Designing a Minibinder Against a Peptidoglycan-Recognition Protein from Timema

The binding site considered here poses a mixed chemical problem. Part of it is a helical surface rich in alanine, which offers shallow, greasy contact but few polar handles. Basic side chains lie close by, so a binder's charges matter, and the neighbouring loops expose backbone groups that can hydrogen-bond. A binder must cover the first, complement the second and reach the third. The target is a peptidoglycan-recognition protein from the stick insect Timema, and the binder is a minibinder of 64 residues. Every structure and every outcome described below was computed at the modelled interface, not measured in a laboratory.

Target sequence: MEMVRLLVVMLVSLTGRLVADDNCPHIVSRAGWGARPSKEVEYMIIPVQYVVIIHTVTPECTTASKCAARVAGLQAYYMDTLHYIDIGENFLIGGDGRVYEGAGWHRVGAHTKGYNTMALGIALIGNFNDKLPPKVQLEALKKLLECGVKMGELDPDFKLLAHRQLVATESPGMALFLELQNWPEWAEHV

Starting binder sequence: MRELTESERAFEQFLQAMHEADEILEKYLRDNGSYEAGFRADLDYVRKNLPKRDGPADPDDFPR

A model of the two together, with the target as the first chain:
């Protein structure tokens, strides 16, 4: 709990001087948002070939405090209502521009039936049926993907897919889906 | 036009709990309370008001 408080209030801290890579976004660790431990672990085969973009259909969040609470609430819903082993997505991105570690780079998520072992699921917090995510949220996504390729977590030729291309869902919302089709990594087919 | 499925109703209950918990967190922050206390109150509220379902849900029933 002290780590979560320290992460929220460290505006003028020395941690800003320790930024390692300009292309990698700040990733809030599981400890940083107070995650419960996963019930089980299955590991991804690296490098990952696919990324699936999802929206949460929850209210937007624009502050670190709200976004961390949103992610913790989602984990509780997945684990306590849906009886999943953990939060379903590998990463979540808030309207605060921060990336939140879910299952992470290396653990199999539970986000897209038939594709969990081969794809990272990345959820943008919000509902993007009728509007785009804020620019800061989209830029965090771009930085995360670039970082993943640079670090060898993602194949340099990975395919970006919208959730609705793979399963019967409106996710990630029509507005975001149309935007993703302009991205060079986007693929029409698996 | 269509009645909501059990999964959709559960997700709507979750959303309502999160909306109400947002107000709890904001109140703690506004009243100069600790972020940690507000975060715990928010999460406790969500957990107490989560919909209940028996057994694992089918991922294909997600409303997202």
């Amino acid at each position: 709990m002290e780590m979560v408080r320290l992460l929220v209030v460290m505006l003028v801290s020395l941690t800003g001087r320790l930024v390692a890579d300009d292309n990698c976004p700040h990733i809030v660790s599981r400890a940083g948002w107070g995650a419960r431990p996963s019930k089980e672990v299955e590991y991804m085969i690296i490098p990952v070939q696919y990324v699936v973009i999802i929206h949460t259909v929850t209210p937007e969040c624009t502050t670190a405090s709200k976004c961390a609470a949103r992610v913790a609430g989602l984990q509780a819903y997945y684990m306590d209502t849906l009886h999943y082993i953990d939060i379903g997505e590998n990463f979540l991105i808030g309207g605060d521009g921060r990336v939140y570690e879910g299952a992470g780079w290396h653990r199999v998520g539970a986000h897209t039936k038939g594709y969990n072992t081969m794809a990272l699921g990345i959820a943008l917090i919000g509902n993007f049926n009728d509007k785009l995510p804020p620019k800061v949220q989209l830029e965090a996504l771009k930085k995360l993907l670039e970082c993943g390729v640079k670090m060898g977590e993602l194949d340099p030729d990975f395919k970006l897919l919208a959730h609705r291309q793979l399963v019967a869902t409106e996710s990630p919302g029509m507005a975001l889906f149309l935007e993703l089709q302009n991205w060079p990594e986007w693929a029409e087919h698996v | 036009m269509r009645e909501l499925t059990e999964s959709e109703r559960a997700f709507e209950q979750f959303l309502q709990a999160m909306h109400e918990a947002d107000e709890i967190l904001e109140k703690y922050l506004r009243d100069n309370g600790s972020y940690e206390a507000g975060f715990r109150a928010d999460l406790d509220y969500v957990r107490k008001n989560l919909p209940k379902r028996d057994g694992p849900a089918d991922p294909d029933d997600f409303p997202r």

In the starting model, the binder's first helix placed Phe11 and Phe14 against the target's Tyr77, while Asp22 and Glu26 paired with the target's Arg70 and Lys66. Its second helix lay over the target's alanines, and its C-terminal tail followed the target's loops. This design was the first reference.

The first mutant carried D42F/K48A, both in the binder's second helix. Asp42 had only grazed the target's Ala69, and Lys48 had no steady contact. With these edits, the binder's engagement with the target was predicted to be enhanced. Phe42 now packed against Ala69, whereas Ala48 still touched nothing. An aromatic ring probably suits this alanine surface better than a carboxylate does, although the two edits were not separated. Both were carried into the new reference.

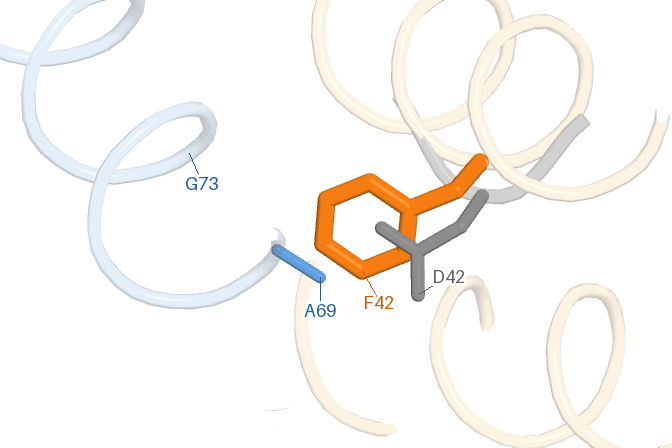
Close-up of D42F, with the old side chain in gray, the new one in orange and the target's Ala69 and Gly73 in blue. Throughout, dashed lines are the polar contacts of just the one model drawn; the text counts only contacts that most of the models share.

The next mutant combined A10V/L15F in the first helix with F42L in the second. Ala10 had lain at the edge of the target's Tyr77, Leu15 had packed on Thr58, and Phe42 had covered Ala69. For this variant, the predicted strength of binding shrank greatly. The model settled on no reliable pose, so its contacts cannot be read and no single edit can be blamed. The reference stood.

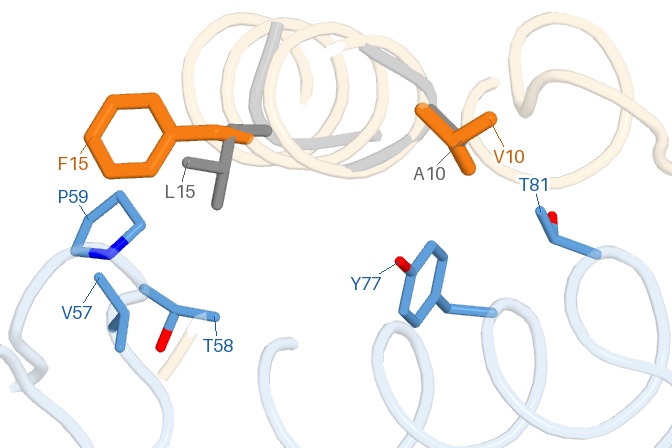
Close-up of L15F and A10V, with the target's Val57, Thr58, Pro59, Tyr77 and Thr81.

L43Q/L50F/R53Y followed. Leu43, in the second helix, had packed on the target's Ala72. In the loop beyond it, Leu50 had packed on Ala76, Tyr77 and Asp80, and Arg53 had packed on Thr81 while its backbone hydrogen-bonded to His83. The mutant's predicted grip on the target loosened severely. Gln43 left Ala72 and came only lightly near Gly34. Phe50 kept Ala76 and Tyr77 and gained Gly73, but lost Asp80. Tyr53 kept its backbone bond. A polar glutamine was probably a poor match for the alanine surface, though its share of the loss is unknown. The reference was unchanged.

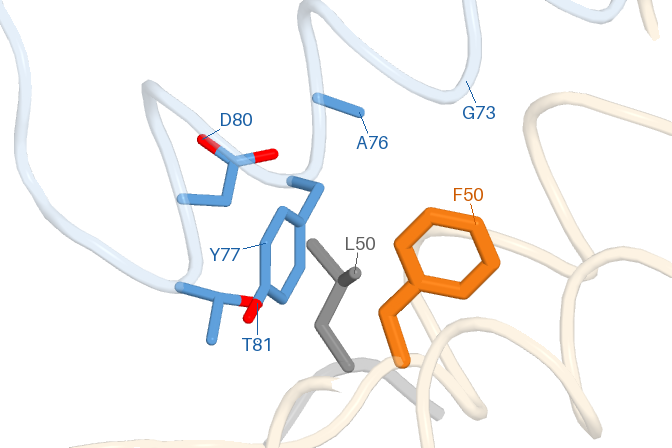
Close-up of L50F, with the target's Gly73, Ala76, Tyr77, Asp80 and Thr81.

The mutant A10I/D60N/F62L altered the first helix and the C-terminal tail. Ala10 had touched Tyr77 only lightly, Asp60 had packed on Lys113, and Phe62 had packed on His111 and His163. With the three edits in place, engagement was predicted to be enhanced. The side chain of Asn60 hydrogen-bonded to the backbone of Lys113 and also packed on Val167. Leu62 moved to Leu82, and Ile10 made only light contact with Tyr77 and Thr81. The new hydrogen bond may have helped, but the edits came together. All three entered the reference.

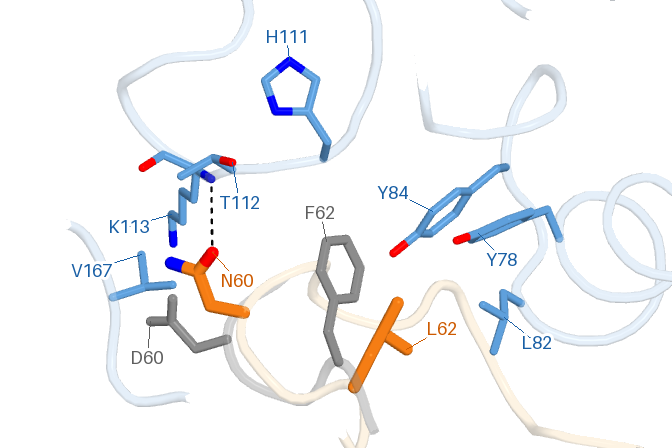
Close-up of F62L and D60N, with the target's Tyr78, Leu82, Tyr84, His111, Thr112, Lys113 and Val167.

L15H/V46S/P51S/R53Y came next. Leu15 had packed on Thr58, Val46 of the second helix had skimmed Gly73 and Ala76, the backbone of Pro51 had hydrogen-bonded to Thr81, and Arg53 had held Thr81 and His83. For this variant, the strength of binding was predicted to shrink greatly. No trustworthy pose emerged. Replacing greasy Leu15 and Val46 with polar residues plausibly weakened the packing, but the model cannot show it. The reference was kept.

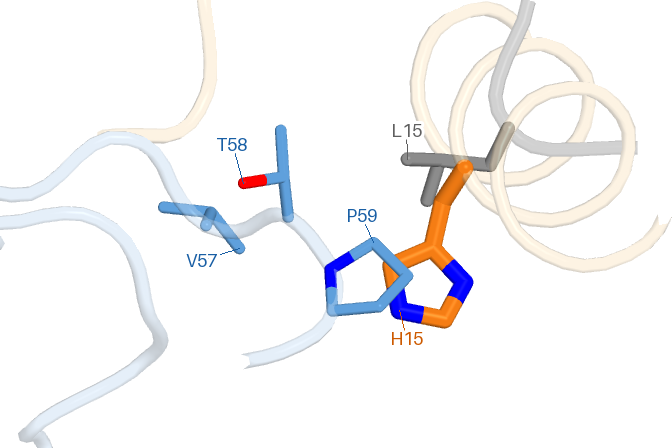
Close-up of L15H, with the target's Val57, Thr58 and Pro59.

The mutant L25D/F42Y/R47A changed both helices. Leu25 had sat lightly near Ser65 and Ala69, Phe42 had packed on Ala69, and Arg47 had packed on Arg36 despite their like charges. The computed grip on the target loosened severely. Asp25 formed a salt bridge with Lys66, and Tyr42 kept Ala69 while hydrogen-bonding to Arg70, but Ala47 reached nothing. The pose shifted, and Glu26 lost its own salt bridge with Lys66. The new acid may simply have displaced the old one. None of these edits was kept.

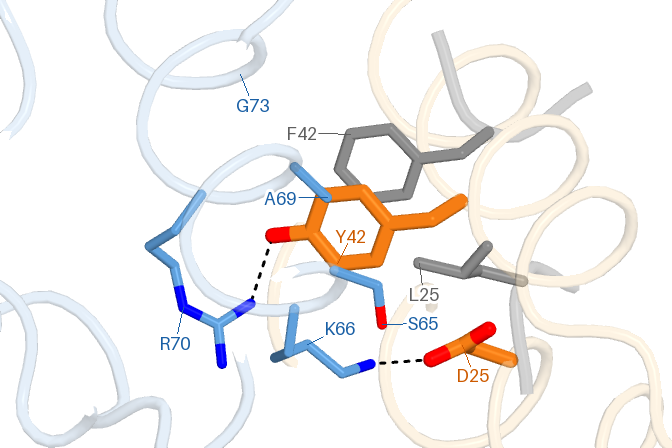
Close-up of F42Y and L25D, with the target's Ser65, Lys66, Ala69, Arg70 and Gly73.

E26D/F42Y/R47L revisited two of those positions. Glu26 had both packed on and paired with Lys66; Phe42 and Arg47 had the contacts just described. With these edits, the binder's engagement was predicted to be preserved. Asp26 retained the salt bridge, Tyr42 again packed on Ala69 and bonded to Arg70, and Leu47 lightly touched Arg36, Ala76 and Asp80. The shorter acid evidently still reached the lysine in the model. With no clear gain, the reference remained.

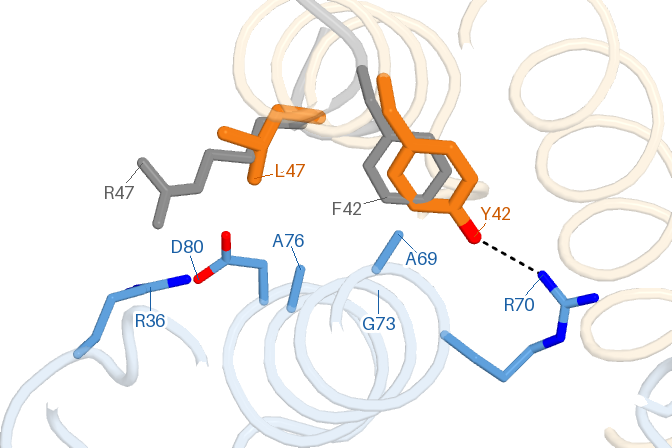
Close-up of F42Y and R47L, with the target's Arg36, Ala69, Arg70, Gly73, Ala76 and Asp80.

L50S/N60M tested two loop positions. Leu50 had packed on Ala76, Tyr77 and Asp80; Asn60 had packed on Lys113 and Val167 and hydrogen-bonded to the backbone of Lys113. For this variant, the predicted strength of binding shrank greatly. Ser50 only skimmed Thr81, and Met60 packed on Lys113 without the hydrogen bond. Serine was probably too small and polar to replace leucine's packing, while methionine cannot replace the amide's hydrogen bonding. The reference was retained.

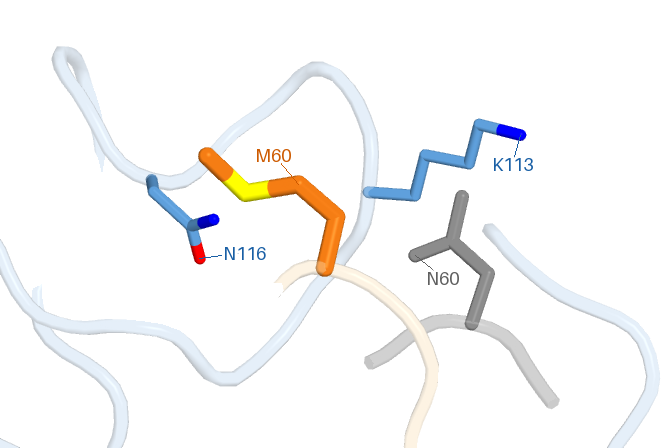
Close-up of N60M, with the old binder laid onto the new pose and the target's Lys113 and Asn116 shown.

The mutant R9K/R47L paired Arg9, a first-helix residue without steady contact, with Arg47, which had packed on the like-charged Arg36. Its predicted grip on the target neither tightened nor loosened. Lys9 remained without contact, and Leu47 lightly touched Arg36, Ala76 and Asp80. Relief from the like charge may have offset the lost packing. Neither edit was adopted.

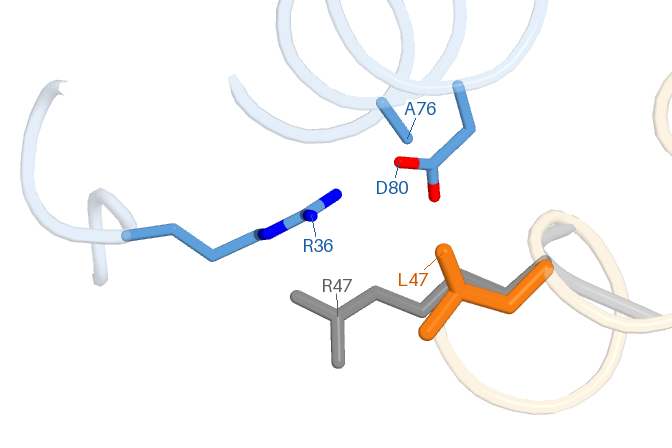
Close-up of R47L, with the target's Arg36, Ala76 and Asp80.

L50F/P63L returned to the loops. Leu50 had packed on Ala76, Tyr77 and Asp80, while Pro63 had only approached Val57. With these edits, engagement was predicted to be impaired. Phe50 packed on Gly73, Ala76 and Tyr77 but not Asp80, and Leu63 had no steady contact. Elsewhere, Leu43 lost Ala72 and Asp58 lost its salt bridge with Lys113. The larger ring at position 50 may have disturbed its surroundings, though P63L could have contributed. The reference stayed in place.

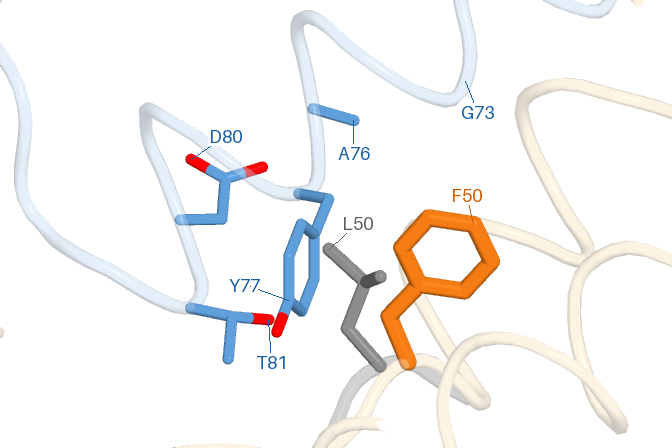
Close-up of L50F, with the target's Gly73, Ala76, Tyr77, Asp80 and Thr81.

I10V/D22Y/G55Y/N60E spanned the first helix and the tail. Ile10 had lightly touched Tyr77 and Thr81, Asp22 had sat near Lys66 and Arg70, Gly55 had lain near Leu82 and His83, and Asn60 had held Lys113 and Val167. For this variant, the strength of binding was predicted to shrink greatly, with no dependable pose to inspect. Losing the negative charge of Asp22 beside two basic residues is one plausible cause among four edits. The reference was not replaced.

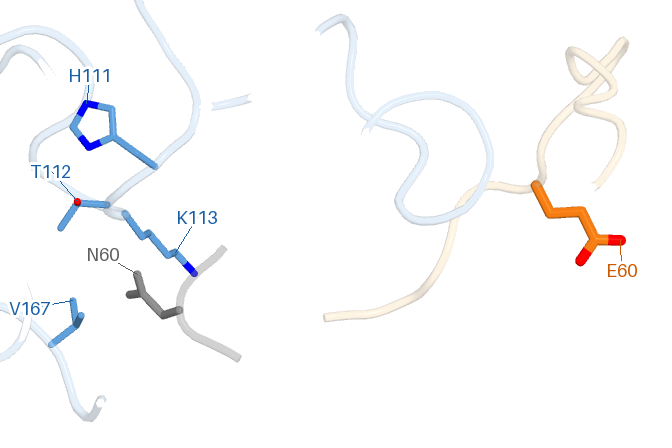
Close-up of N60E, with the variant laid onto the earlier design's pose and the target's His111, Thr112, Lys113 and Val167 shown.

D22R/L25M/L50K was then modelled. Asp22 had sat near Lys66 and Arg70, Leu25 near Ser65 and Ala69, and Leu50 against Ala76, Tyr77 and Asp80. The mutant's predicted grip loosened severely, and its pose was too uncertain to yield contacts. Arg22 would have put a positive charge near two others, so repulsion is a reasonable suspicion. The reference was again unchanged.

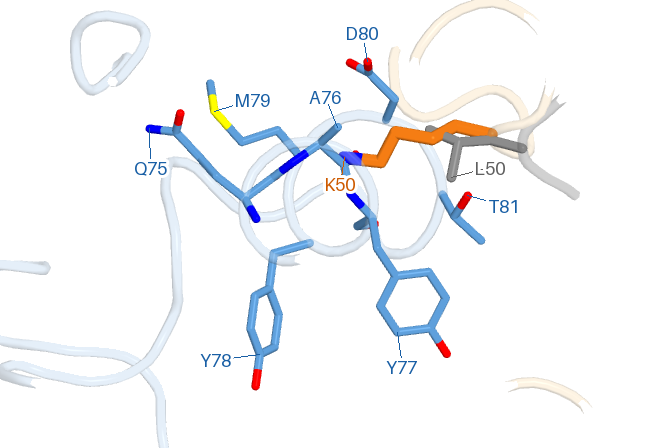
Close-up of L50K, with the variant laid onto the earlier design's pose and the target's Gln75, Ala76, Tyr77, Tyr78, Met79, Asp80 and Thr81 shown.

The mutant S7D/E26D/D31N/R47L made three edits in the first helix and one in the second. Ser7 and Asp31 had no steady contact, Glu26 had packed on and paired with Lys66, and Arg47 had packed on Arg36. With these edits, engagement was predicted to be enhanced. Asp26 kept its salt bridge and Leu47 its light contacts, while Asp7 and Asn31 touched nothing. The contacts do not explain the gain, since E26D and R47L had earlier appeared in mutants that merely held level. All four edits joined the reference.

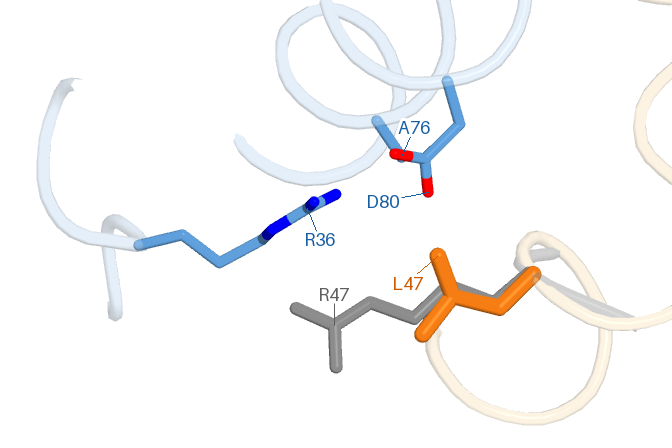
Close-up of R47L, with the target's Arg36, Ala76 and Asp80.

F11L/Y35F/P51Y altered both helices and a loop. Phe11 had packed on Val57 and Tyr77, Tyr35 on Ser65, and Pro51 had hydrogen-bonded through its backbone to Thr81. For this variant, the predicted strength of binding shrank greatly, and no firm pose was found. Leucine offers less aromatic surface than Phe11 did, but the combined edits hide which one mattered. The reference stood.

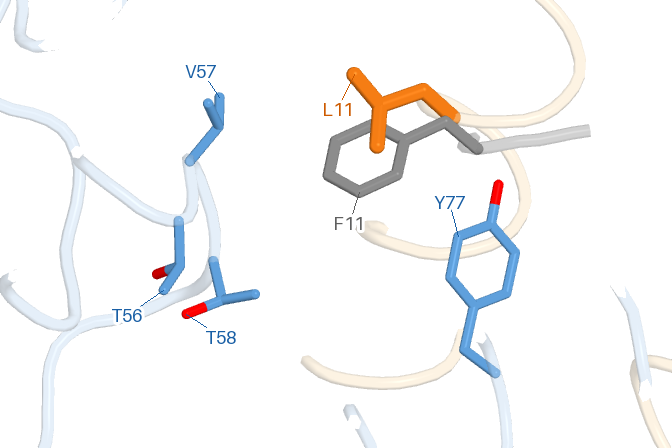
Close-up of F11L, with the target's Thr56, Val57, Thr58 and Tyr77.

The mutant F14L/D22N/P56V/N60D was next. Phe14 had packed on Gly73, Leu74 and Tyr77, Asp22 had packed on and paired with Lys66, Pro56 had packed on His83, and Asn60 had held Lys113 and Val167. The predicted grip on the target loosened severely, again without a readable pose. Asn22, being neutral, could not have kept the salt bridge with Lys66, which may account for part of the loss. No edit was carried forward.

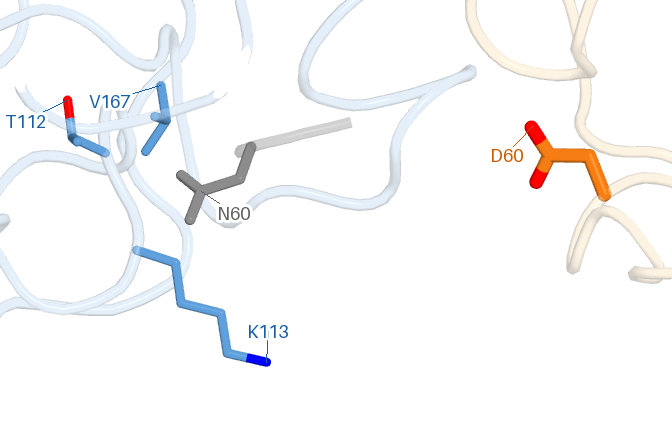
Close-up of N60D, with the variant laid onto the earlier design's pose and the target's Thr112, Lys113 and Val167 shown.

F14W/A57F enlarged two side chains. Phe14 had packed on Gly73, Leu74 and Tyr77; Ala57 had packed on Leu82 and hydrogen-bonded through its backbone to Leu82 and Tyr84. With these edits, engagement was predicted to be impaired. Trp14 kept its old contacts, added Thr58 and hydrogen-bonded to the backbone of Gly73. Phe57, however, packed on His83 and Tyr84 and lost both backbone bonds, and Asp22 lost its salt bridge with Lys66. The bulk at position 57 may have cost more than the tryptophan gained. The reference was left as it was.

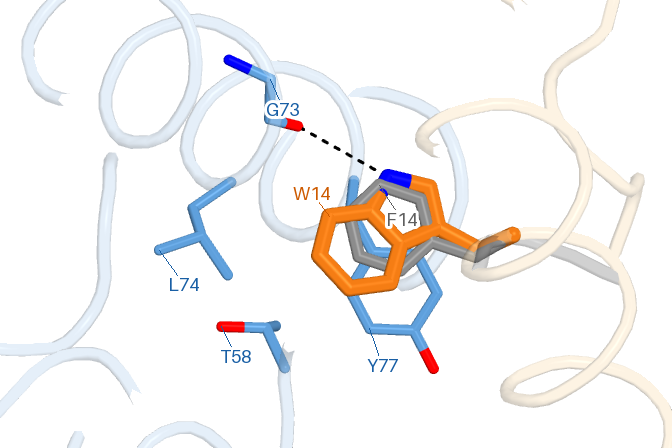
Close-up of F14W, with the target's Thr58, Gly73, Leu74 and Tyr77.

The best design overall was therefore the S7D/E26D/D31N/R47L mutant, which also carried D42F/K48A and A10I/D60N/F62L. It was predicted to bind far better than the starting design.

Final binder sequence: MRELTEDERIFEQFLQAMHEADEILDKYLRNNGSYEAGFRAFLDYVLANLPKRDGPADPNDLPR

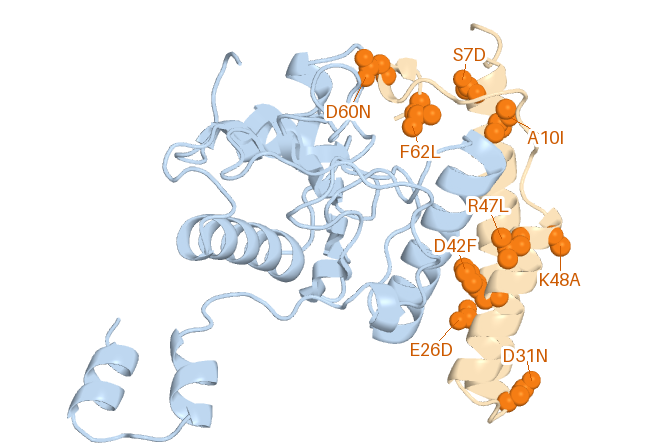
The whole final complex, with the target in pale blue, the binder in pale orange and the side chains that differ from the start as orange spheres.

The predictions favor a binder that meets each part of this site on its own terms. Against the target's Val57, Gly73, Leu74 and Tyr77, they favor keeping Phe11 and Phe14. Over the alanines, Leu43 and an aromatic residue at position 42 look suitable; tyrosine there was tolerated in one mutant. Leucine is the safest choice at position 50, because phenylalanine, serine and lysine all appeared in weaker mutants, though never alone. Near Lys66 and Arg70, position 22 should stay aspartate, and position 26 should carry an acid, either glutamate or aspartate. Asparagine suits position 60, where it can both pack and hydrogen-bond to the backbone of Lys113; aspartate, glutamate and methionine fared worse in combination. Along the loops, the backbone bonds of Pro51, Arg53 and Ala57 are worth protecting, as is Arg64, which was never varied and which pairs with Glu89 and bonds to Tyr78, His55 and Ser171. What to avoid is positive charge beside the basic patch, polar residues over the alanines, and added bulk where a loop already fits closely. Most of these edits were tested in company, so each lesson remains a computed tendency and not a proven rule.